User: The target is a BrnT family toxin from Paracoccaceae.

Target sequence: MNTFECDKAKAKSNFEKHNLKFTDAARGIKAGFALTAKSPLSDEHDEERNLSIIGRAGRRAMVAIWTPRGGNVRLISVRHARDKEQEAFDAYIRQTN

Starting binder: SDEEEENALVLAVMPHHLQALVSKFRAAKAAGSAKSRKEAYKLAKKMLAIAKKIIDYSRKHPSKDPQLQGKMRVAIAVKKLAERELRR

Computed backbone of the complex, before any changes:
């Protein structure tokens, strides 16, 4: 259930840059563990783009940028959550646990 | 921009936090005990704080996304609900 689409060179460079795996992000999105927003940059890229924040035990959350493709997930990039994203996510998680 | 992405995700996450608070508030109101009424009051304080943050953040970072606009309207409604509870 970890299948997804991506540019493999981008996945490699993303891992080298951020130490974040596209496979982990895809798993989080497909399992329903993510909170998702429509990217404000969708019009700029002439495609629907989503931002998903995915929690990680004991570590900063990751944020995946992805687009839907035929009912599947195409990952574009994965980064660490920024401070305000992490803060909001942590407050939410604390409330639901 | 990086800031636009951050703002959009924050505005999508905070309503999930608010909804969790509202769900607990409704359960406490339904339970009806003195202890549950005290809990509902504490939850209403939290609901007010988060609803105000959503409204303030949305006004500072306006969005054309109808889903985010809808979440601001819900936050306004929740703010009024919390204010009514806190007047008790």
């Amino acid at each position: 259930m970890n299948t997804f689409e991506c540019d493999k060179a981008k996945a490699k460079s993303n891992f080298e840059k951020h130490n974040l795996k596209f496979t982990d992000a895809a798993r989080g999105i497909k399992a329903g563990f993510a909170l998702t927003a429509k990217s404000p940059l969708s019009d700029e890229h002439d495609e629907e783009r989503n931002l998903s924040i995915i929690g990680r035990a004991g570590r900063r959350a990751m944020v995946a940028i992805w687009t839907p493709r035929g009912g599947n997930v195409r990952l574009i990039s994965v980064r660490h959550a920024r401070d305000k994203e992490q803060e909001a996510f942590d407050a939410y998680i604390r409330q639901t646990n | 921009s990086d800031e636009e992405e951050e703002n959009a995700l924050v505005l999508a996450v905070m309503p999930h936090h608010l909804q969790a608070l509202v769900s607990k508030f409704r359960a406490a109101k339904a339970a009806g005990s003195a202890k549950s009424r005290k809990e509902a009051y504490k939850l209403a304080k939290k609901m007010l704080a988060i609803a105000k943050k959503i409204i303030d953040y949305s006004r500072k970072h306006p969005s054309k996304d109808p889903q985010l606009q809808g979440k601001m309207r819900v936050a306004i409604a929740v703010k009024k609900l919390a204010e009514r509870e806190l007047r008790r």

Model: All structures and binding effects here are computed, not measured.

User: The first variant is E6H+K71M. Binder Glu6 packs on target Arg82, Lys84 and Glu85 and hydrogen-bonds to the Lys84 backbone; Lys71 makes no steady contact. How does this affect binding?

Model: Very negatively, by prediction. His6 leaves Lys84 and hydrogen-bonds to Glu85, while binder Glu3 takes over Asp2's salt bridge to Arg82. Met71 stays off the target, and either swap could be responsible.

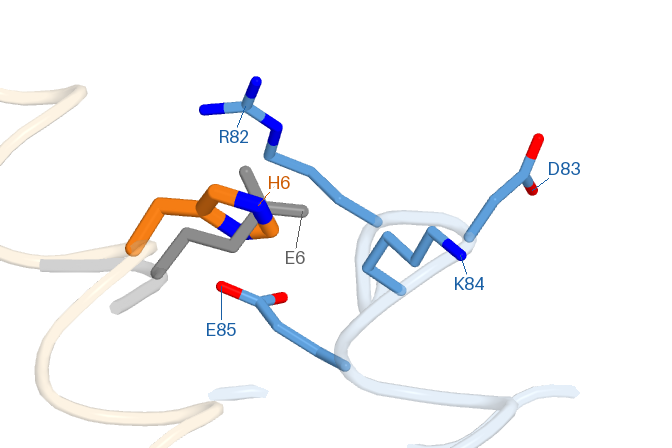
E6H near target Arg82, Lys84 and Glu85, with the old side chain gray, the new one orange and the target blue. Each close-up shows one of several predicted models, with close polar atoms joined by dashes; a bond that most other predictions lack is treated as absent in the text.

User: Binder Glu5 packs on target Leu41 and Leu51 and forms salt bridges with Arg79 and Arg82. Is binding lost with E5M+E6R?

Model: Yes, predicted binding declines sharply, and no reliable pose emerges. Removing both acids and adding a positive charge probably suits this arginine-rich patch poorly.

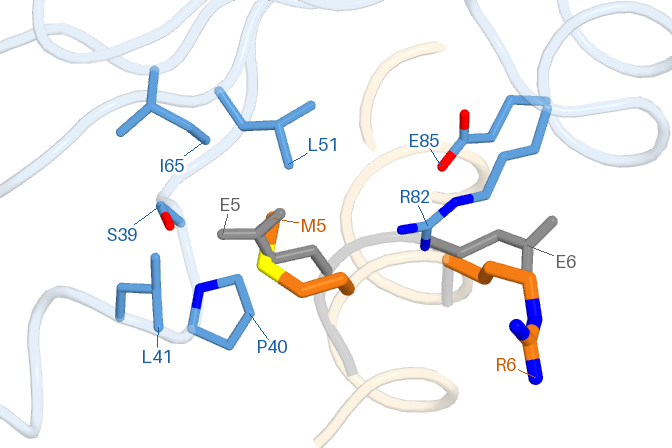
E5M+E6R with target Leu41, Leu51, Arg82 and Glu85.

User: Binder His16 rests on target Leu35 and Tyr92, while Gln19 has no steady partner. Is E6H+H16Q+Q19M worse than the running best?

Model: Yes, it is predicted to be worse. His6 rearranges the contacts as before, Gln16 keeps both neighbors, and Met19 finds none. The contacts don't single out a cause.

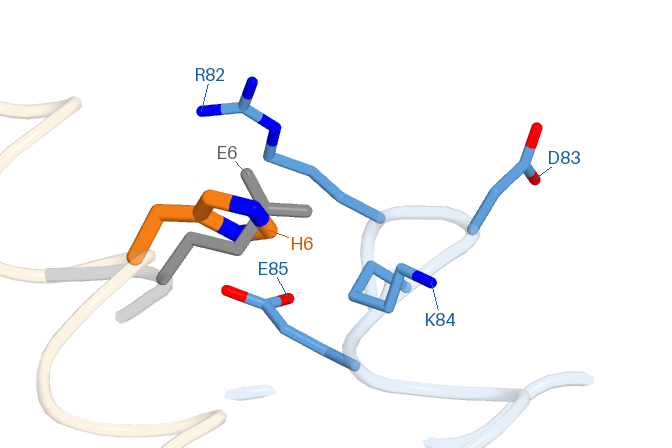
E6H with target Arg82, Lys84 and Glu85.

User: Binder Val13 sits against target Leu35 and Ala88. What is the impact of V13I+H16Q+K71M?

Model: Strongly negative, the predictions say. Ile13 additionally reaches target Ile53 and Phe89, but Gln16 leaves Leu35 and binder Glu5 leaves target Leu41. Both variants carrying K71M fare very badly, so losing that lysine may affect the binder's own helices.

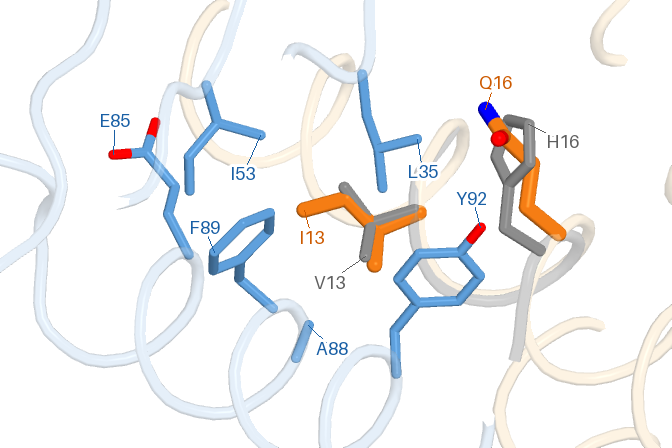
V13I+H16Q with target Leu35, Ile53, Phe89 and Tyr92.

User: Binder Leu9 nestles among target Leu51, Ile53, Val63 and Glu85. Is binding lost with L9Y+H16V?

Model: Yes, modelled binding falls steeply, with no dependable placement. Tyrosine may be too bulky and polar for that largely aliphatic pocket, though Val16 could contribute.

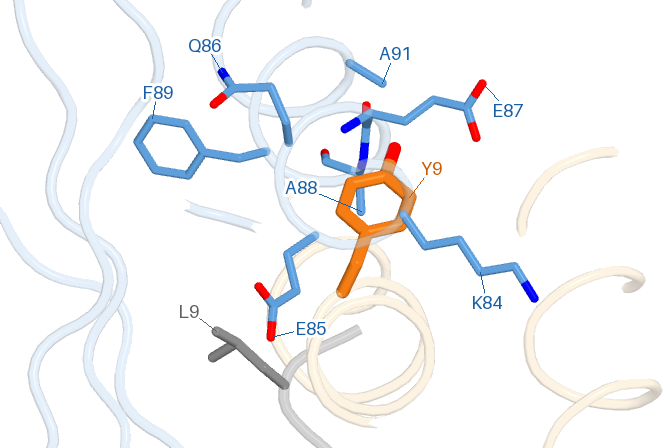
L9Y laid onto the earlier design's pose, near target Glu85, Ala88 and Phe89.

User: Binder Gly70 has no steady target contact. Is E6H+V13I+G70E worse than the running best?

Model: No, it is predicted to be about equivalent, so the starting design stays. His6 bonds to target Glu85, Ile13 adds Ile53 and Phe89, and Glu70 gains no partner. Any gains and costs may cancel.

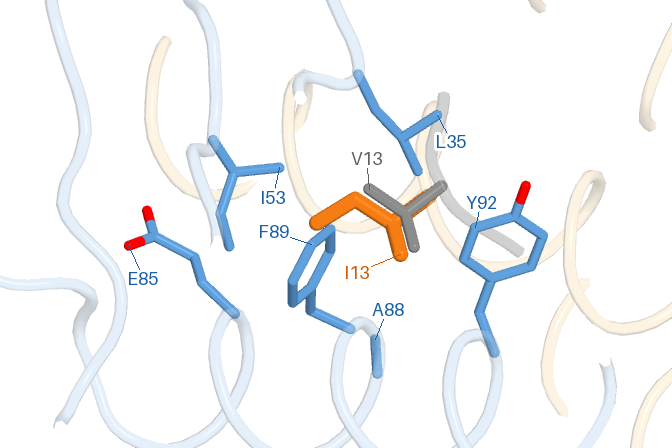
V13I with target Leu35, Ile53, Ala88 and Phe89.

User: How about E6S+H16K, replacing the glutamate by target Arg82 and the histidine on Leu35 and Tyr92?

Model: Negative, most likely, going by the model. Ser6 hydrogen-bonds to Glu85 but packs only on Arg82, and Lys16 leaves Leu35. Binder Glu5 trades target Arg79 and Arg82 for Arg49 and Ser39. Thinner packing may explain the decline.

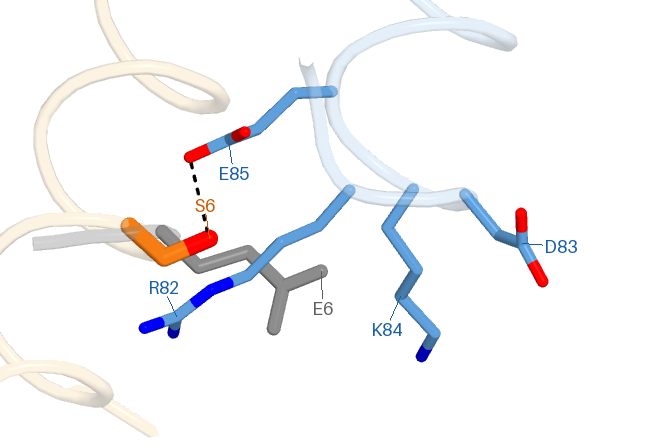
E6S with target Arg82, Lys84 and Glu85.

User: Binder Ile50, in the second helix, has no steady target contact. Is binding lost with V13I+H16Q+I50L?

Model: No, a gain is predicted, and this becomes the running best. Ile13 packs on target Leu35, Ile53, Ala88 and Phe89, plausibly filling that hydrophobic hollow better than valine. Gln16 keeps Tyr92, and Leu50 stays off the target. Yet the same interface swaps fare badly alongside K71M, so residues away from the interface seem to matter too.

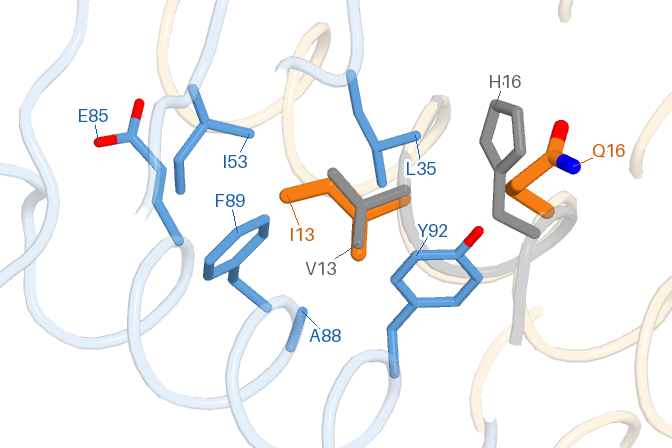
V13I+H16Q with target Leu35, Ile53, Phe89 and Tyr92.

User: Binder Asp2 pairs with target Arg82, Ala8 touches Pro40, and Leu9 occupies its pocket. Is D2W+A8F+L9V worse than the new running best?

Model: Yes, far worse by prediction, with no trustworthy pose. Valine may underfill the pocket, phenylalanine may crowd Pro40, and tryptophan cannot form the salt bridge.

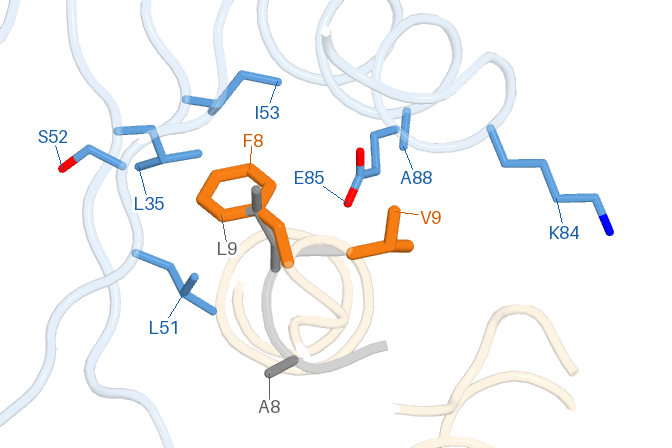
L9V+A8F with target Leu35, Leu51, Ile53 and Glu85.

User: Binder Ala12 lies against target Ala37, Glu6 by Arg82, Lys84 and Glu85, and Ile13 in its hollow. What does E6K+A12M+I13V do?

Model: It is expected to harm binding greatly, and the pose is uncertain. Like Arg6 earlier, Lys6 may be repelled by the target's basic residues. Valine also gives up isoleucine's reach, while Met12's part is unclear.

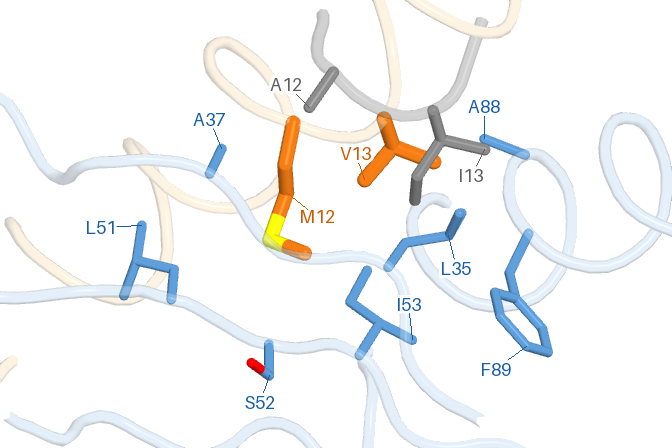
I13V+A12M with target Leu35, Ala37, Ile53 and Phe89.

User: Binder Ala20 has no steady contact, and Glu6 still sits by target Arg82, Lys84 and Glu85. Is binding lost with E6H+A20V?

Model: No, predicted binding improves, and both swaps join the running best. Val20 reaches target Thr96, extending the interface along the helix. His6 hydrogen-bonds to Glu85, binder Glu3 replaces Asp2 at Arg82, and Glu5 bonds to target Ser39. That rearrangement also appears in poorer variants, so Val20 may be the difference, though it isn't tested alone.

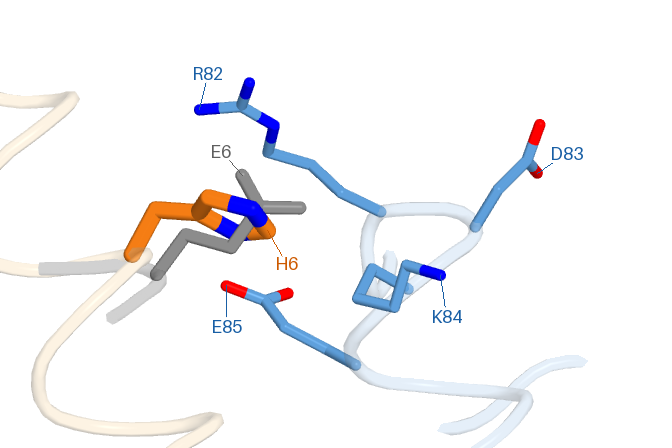
E6H with target Arg82, Lys84 and Glu85.

User: Binder Ser1 grazes target Leu41. Glu5 now bonds to Ser39, pairs with Arg49 and packs on Pro40, Leu41 and Leu51, while Leu9 holds its pocket. Is S1Y+E5S+L9A worse than the running best?

Model: Yes, much worse in the predictions, with no convincing pose. Shortening both Glu5 and Leu9 probably removes a polar anchor and a hydrophobic one together.

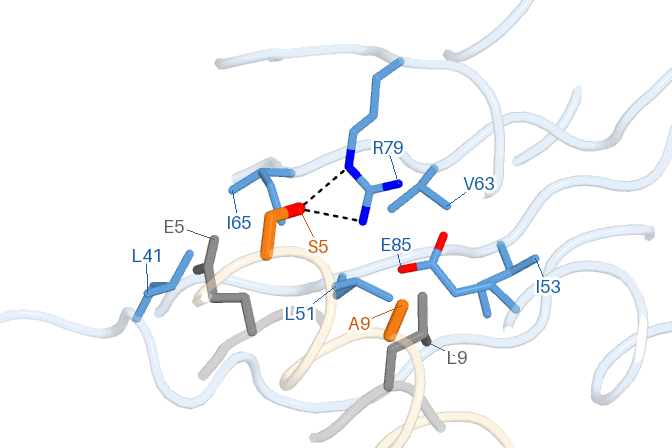
E5S+L9A with target Leu41, Leu51, Ile53 and Val63.

User: Neither binder Gln19 nor Arg87 steadily contacts the target. What is the impact of Q19M+R87A?

Model: Negligible, by prediction, and neither swap is kept. Met19 and Ala87 also stay off the target, which probably explains the tolerance.

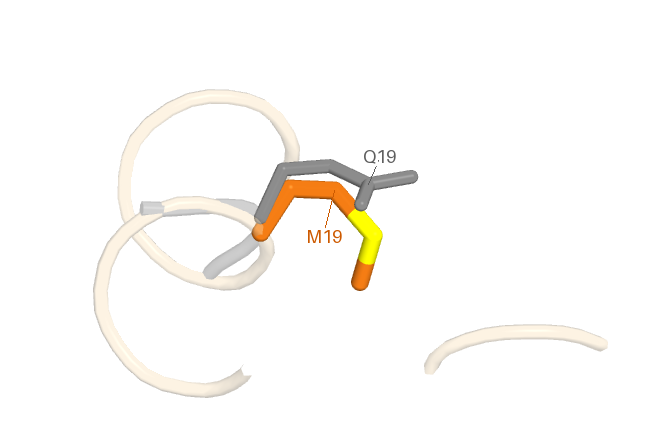
Q19M, with no target residue close enough to draw.

User: Binder Glu4 brushes target Pro40 and Leu41, Val10 rests on Lys84 and Glu85, and Ile13 reaches Phe89. Is binding lost with E4A+V10W+I13L?

Model: Yes, computed binding drops heavily, and the placement is unreliable. Tryptophan may be too large against the target's helix, and leucine branches differently from isoleucine, so either could spoil the fit.

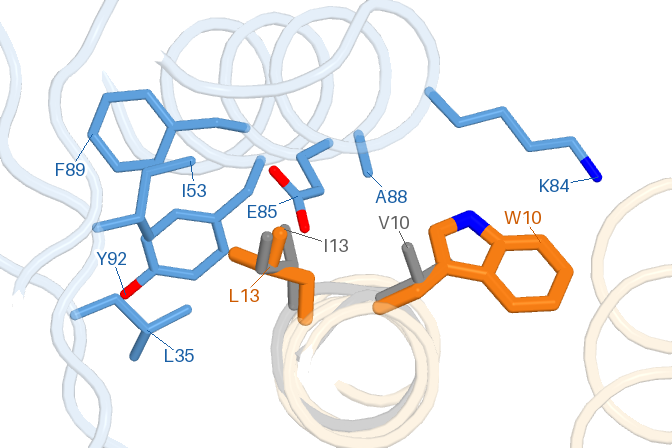
I13L+V10W with target Ile53, Lys84, Glu85 and Phe89.

User: Binder Tyr57 only skims target Lys84, Glu4 is peripheral, and Glu5 pairs with Arg49. Is E4D+E5R+Y57P worse than the running best?

Model: Yes, it is predicted to be far worse, without a credible pose. Arg5 would bring like charge toward Arg49, and proline could disrupt the binder's second helix.

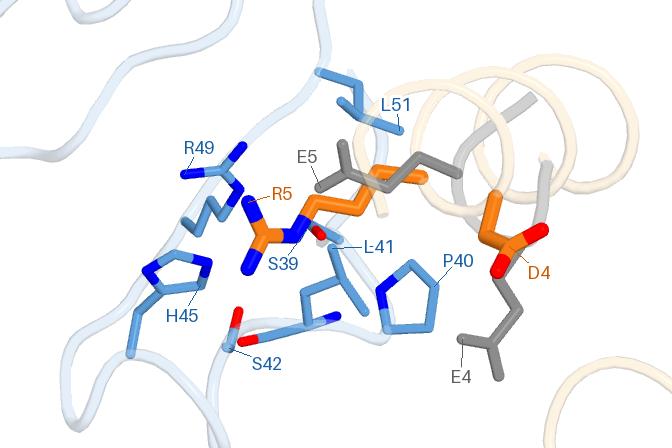
E5R+E4D laid onto the earlier design's pose, near target Ser39, Leu41 and Arg49.

User: Binder Ala12 now lies only lightly against target Leu35 and Ala37, and Glu5 holds Ser39 and Arg49. How does E5S+A12Y affect binding?

Model: Negatively, the model suggests. Tyr12 packs on target Leu35, Thr36 and Ala37 and hydrogen-bonds to the Thr36 backbone. However, Ser5 loses the polar links and most of its packing, and binder Gln16 leaves Leu35. Those losses may outweigh the tyrosine's contribution.

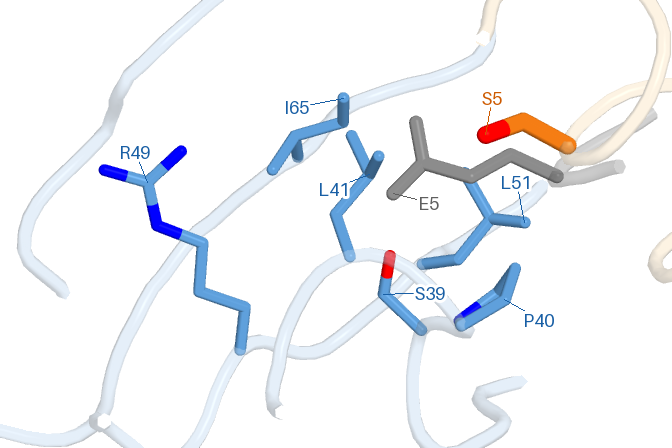
E5S with target Ser39, Leu41, Arg49 and Leu51.

User: Which design is best overall?

Model: The best predicted binder carries E6H+V13I+H16Q+A20V+I50L, and its interface is modelled with confidence.

Final sequence: SDEEEHNALVLAIMPQHLQVLVSKFRAAKAAGSAKSRKEAYKLAKKMLALAKKIIDYSRKHPSKDPQLQGKMRVAIAVKKLAERELRR

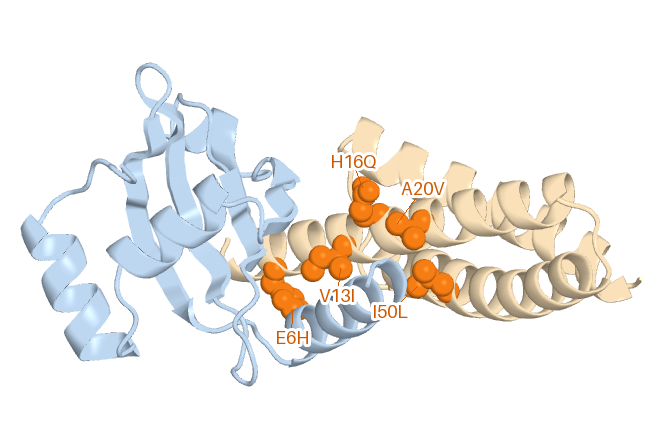
The final complex, with the target pale blue, the binder pale orange and changed side chains as orange spheres.

User: What does this target want from a binder?

Model: The predictions favor one helix with an aliphatic center: Leu9 against target Leu51, Ile53 and Val63, and Ile13 against Leu35, Ile53, Ala88 and Phe89. Compact Ala8 and Val10 flank it.

At the helix's start, they favor acids facing the target's arginines, Glu3 at Arg82 and Glu5 at Arg49, with His6 bonding to target Glu85. Farther along, binder Gln16, His17, Val20, Leu21 and Lys24 cover the target's last helix, including Tyr92, Gln95 and Thr96.

They disfavor losing Glu5, placing arginine or lysine at binder position 6, resizing Leu9, adding large aromatics at 8 or 10, and K71M. Every swap comes with others, so these preferences remain inferences.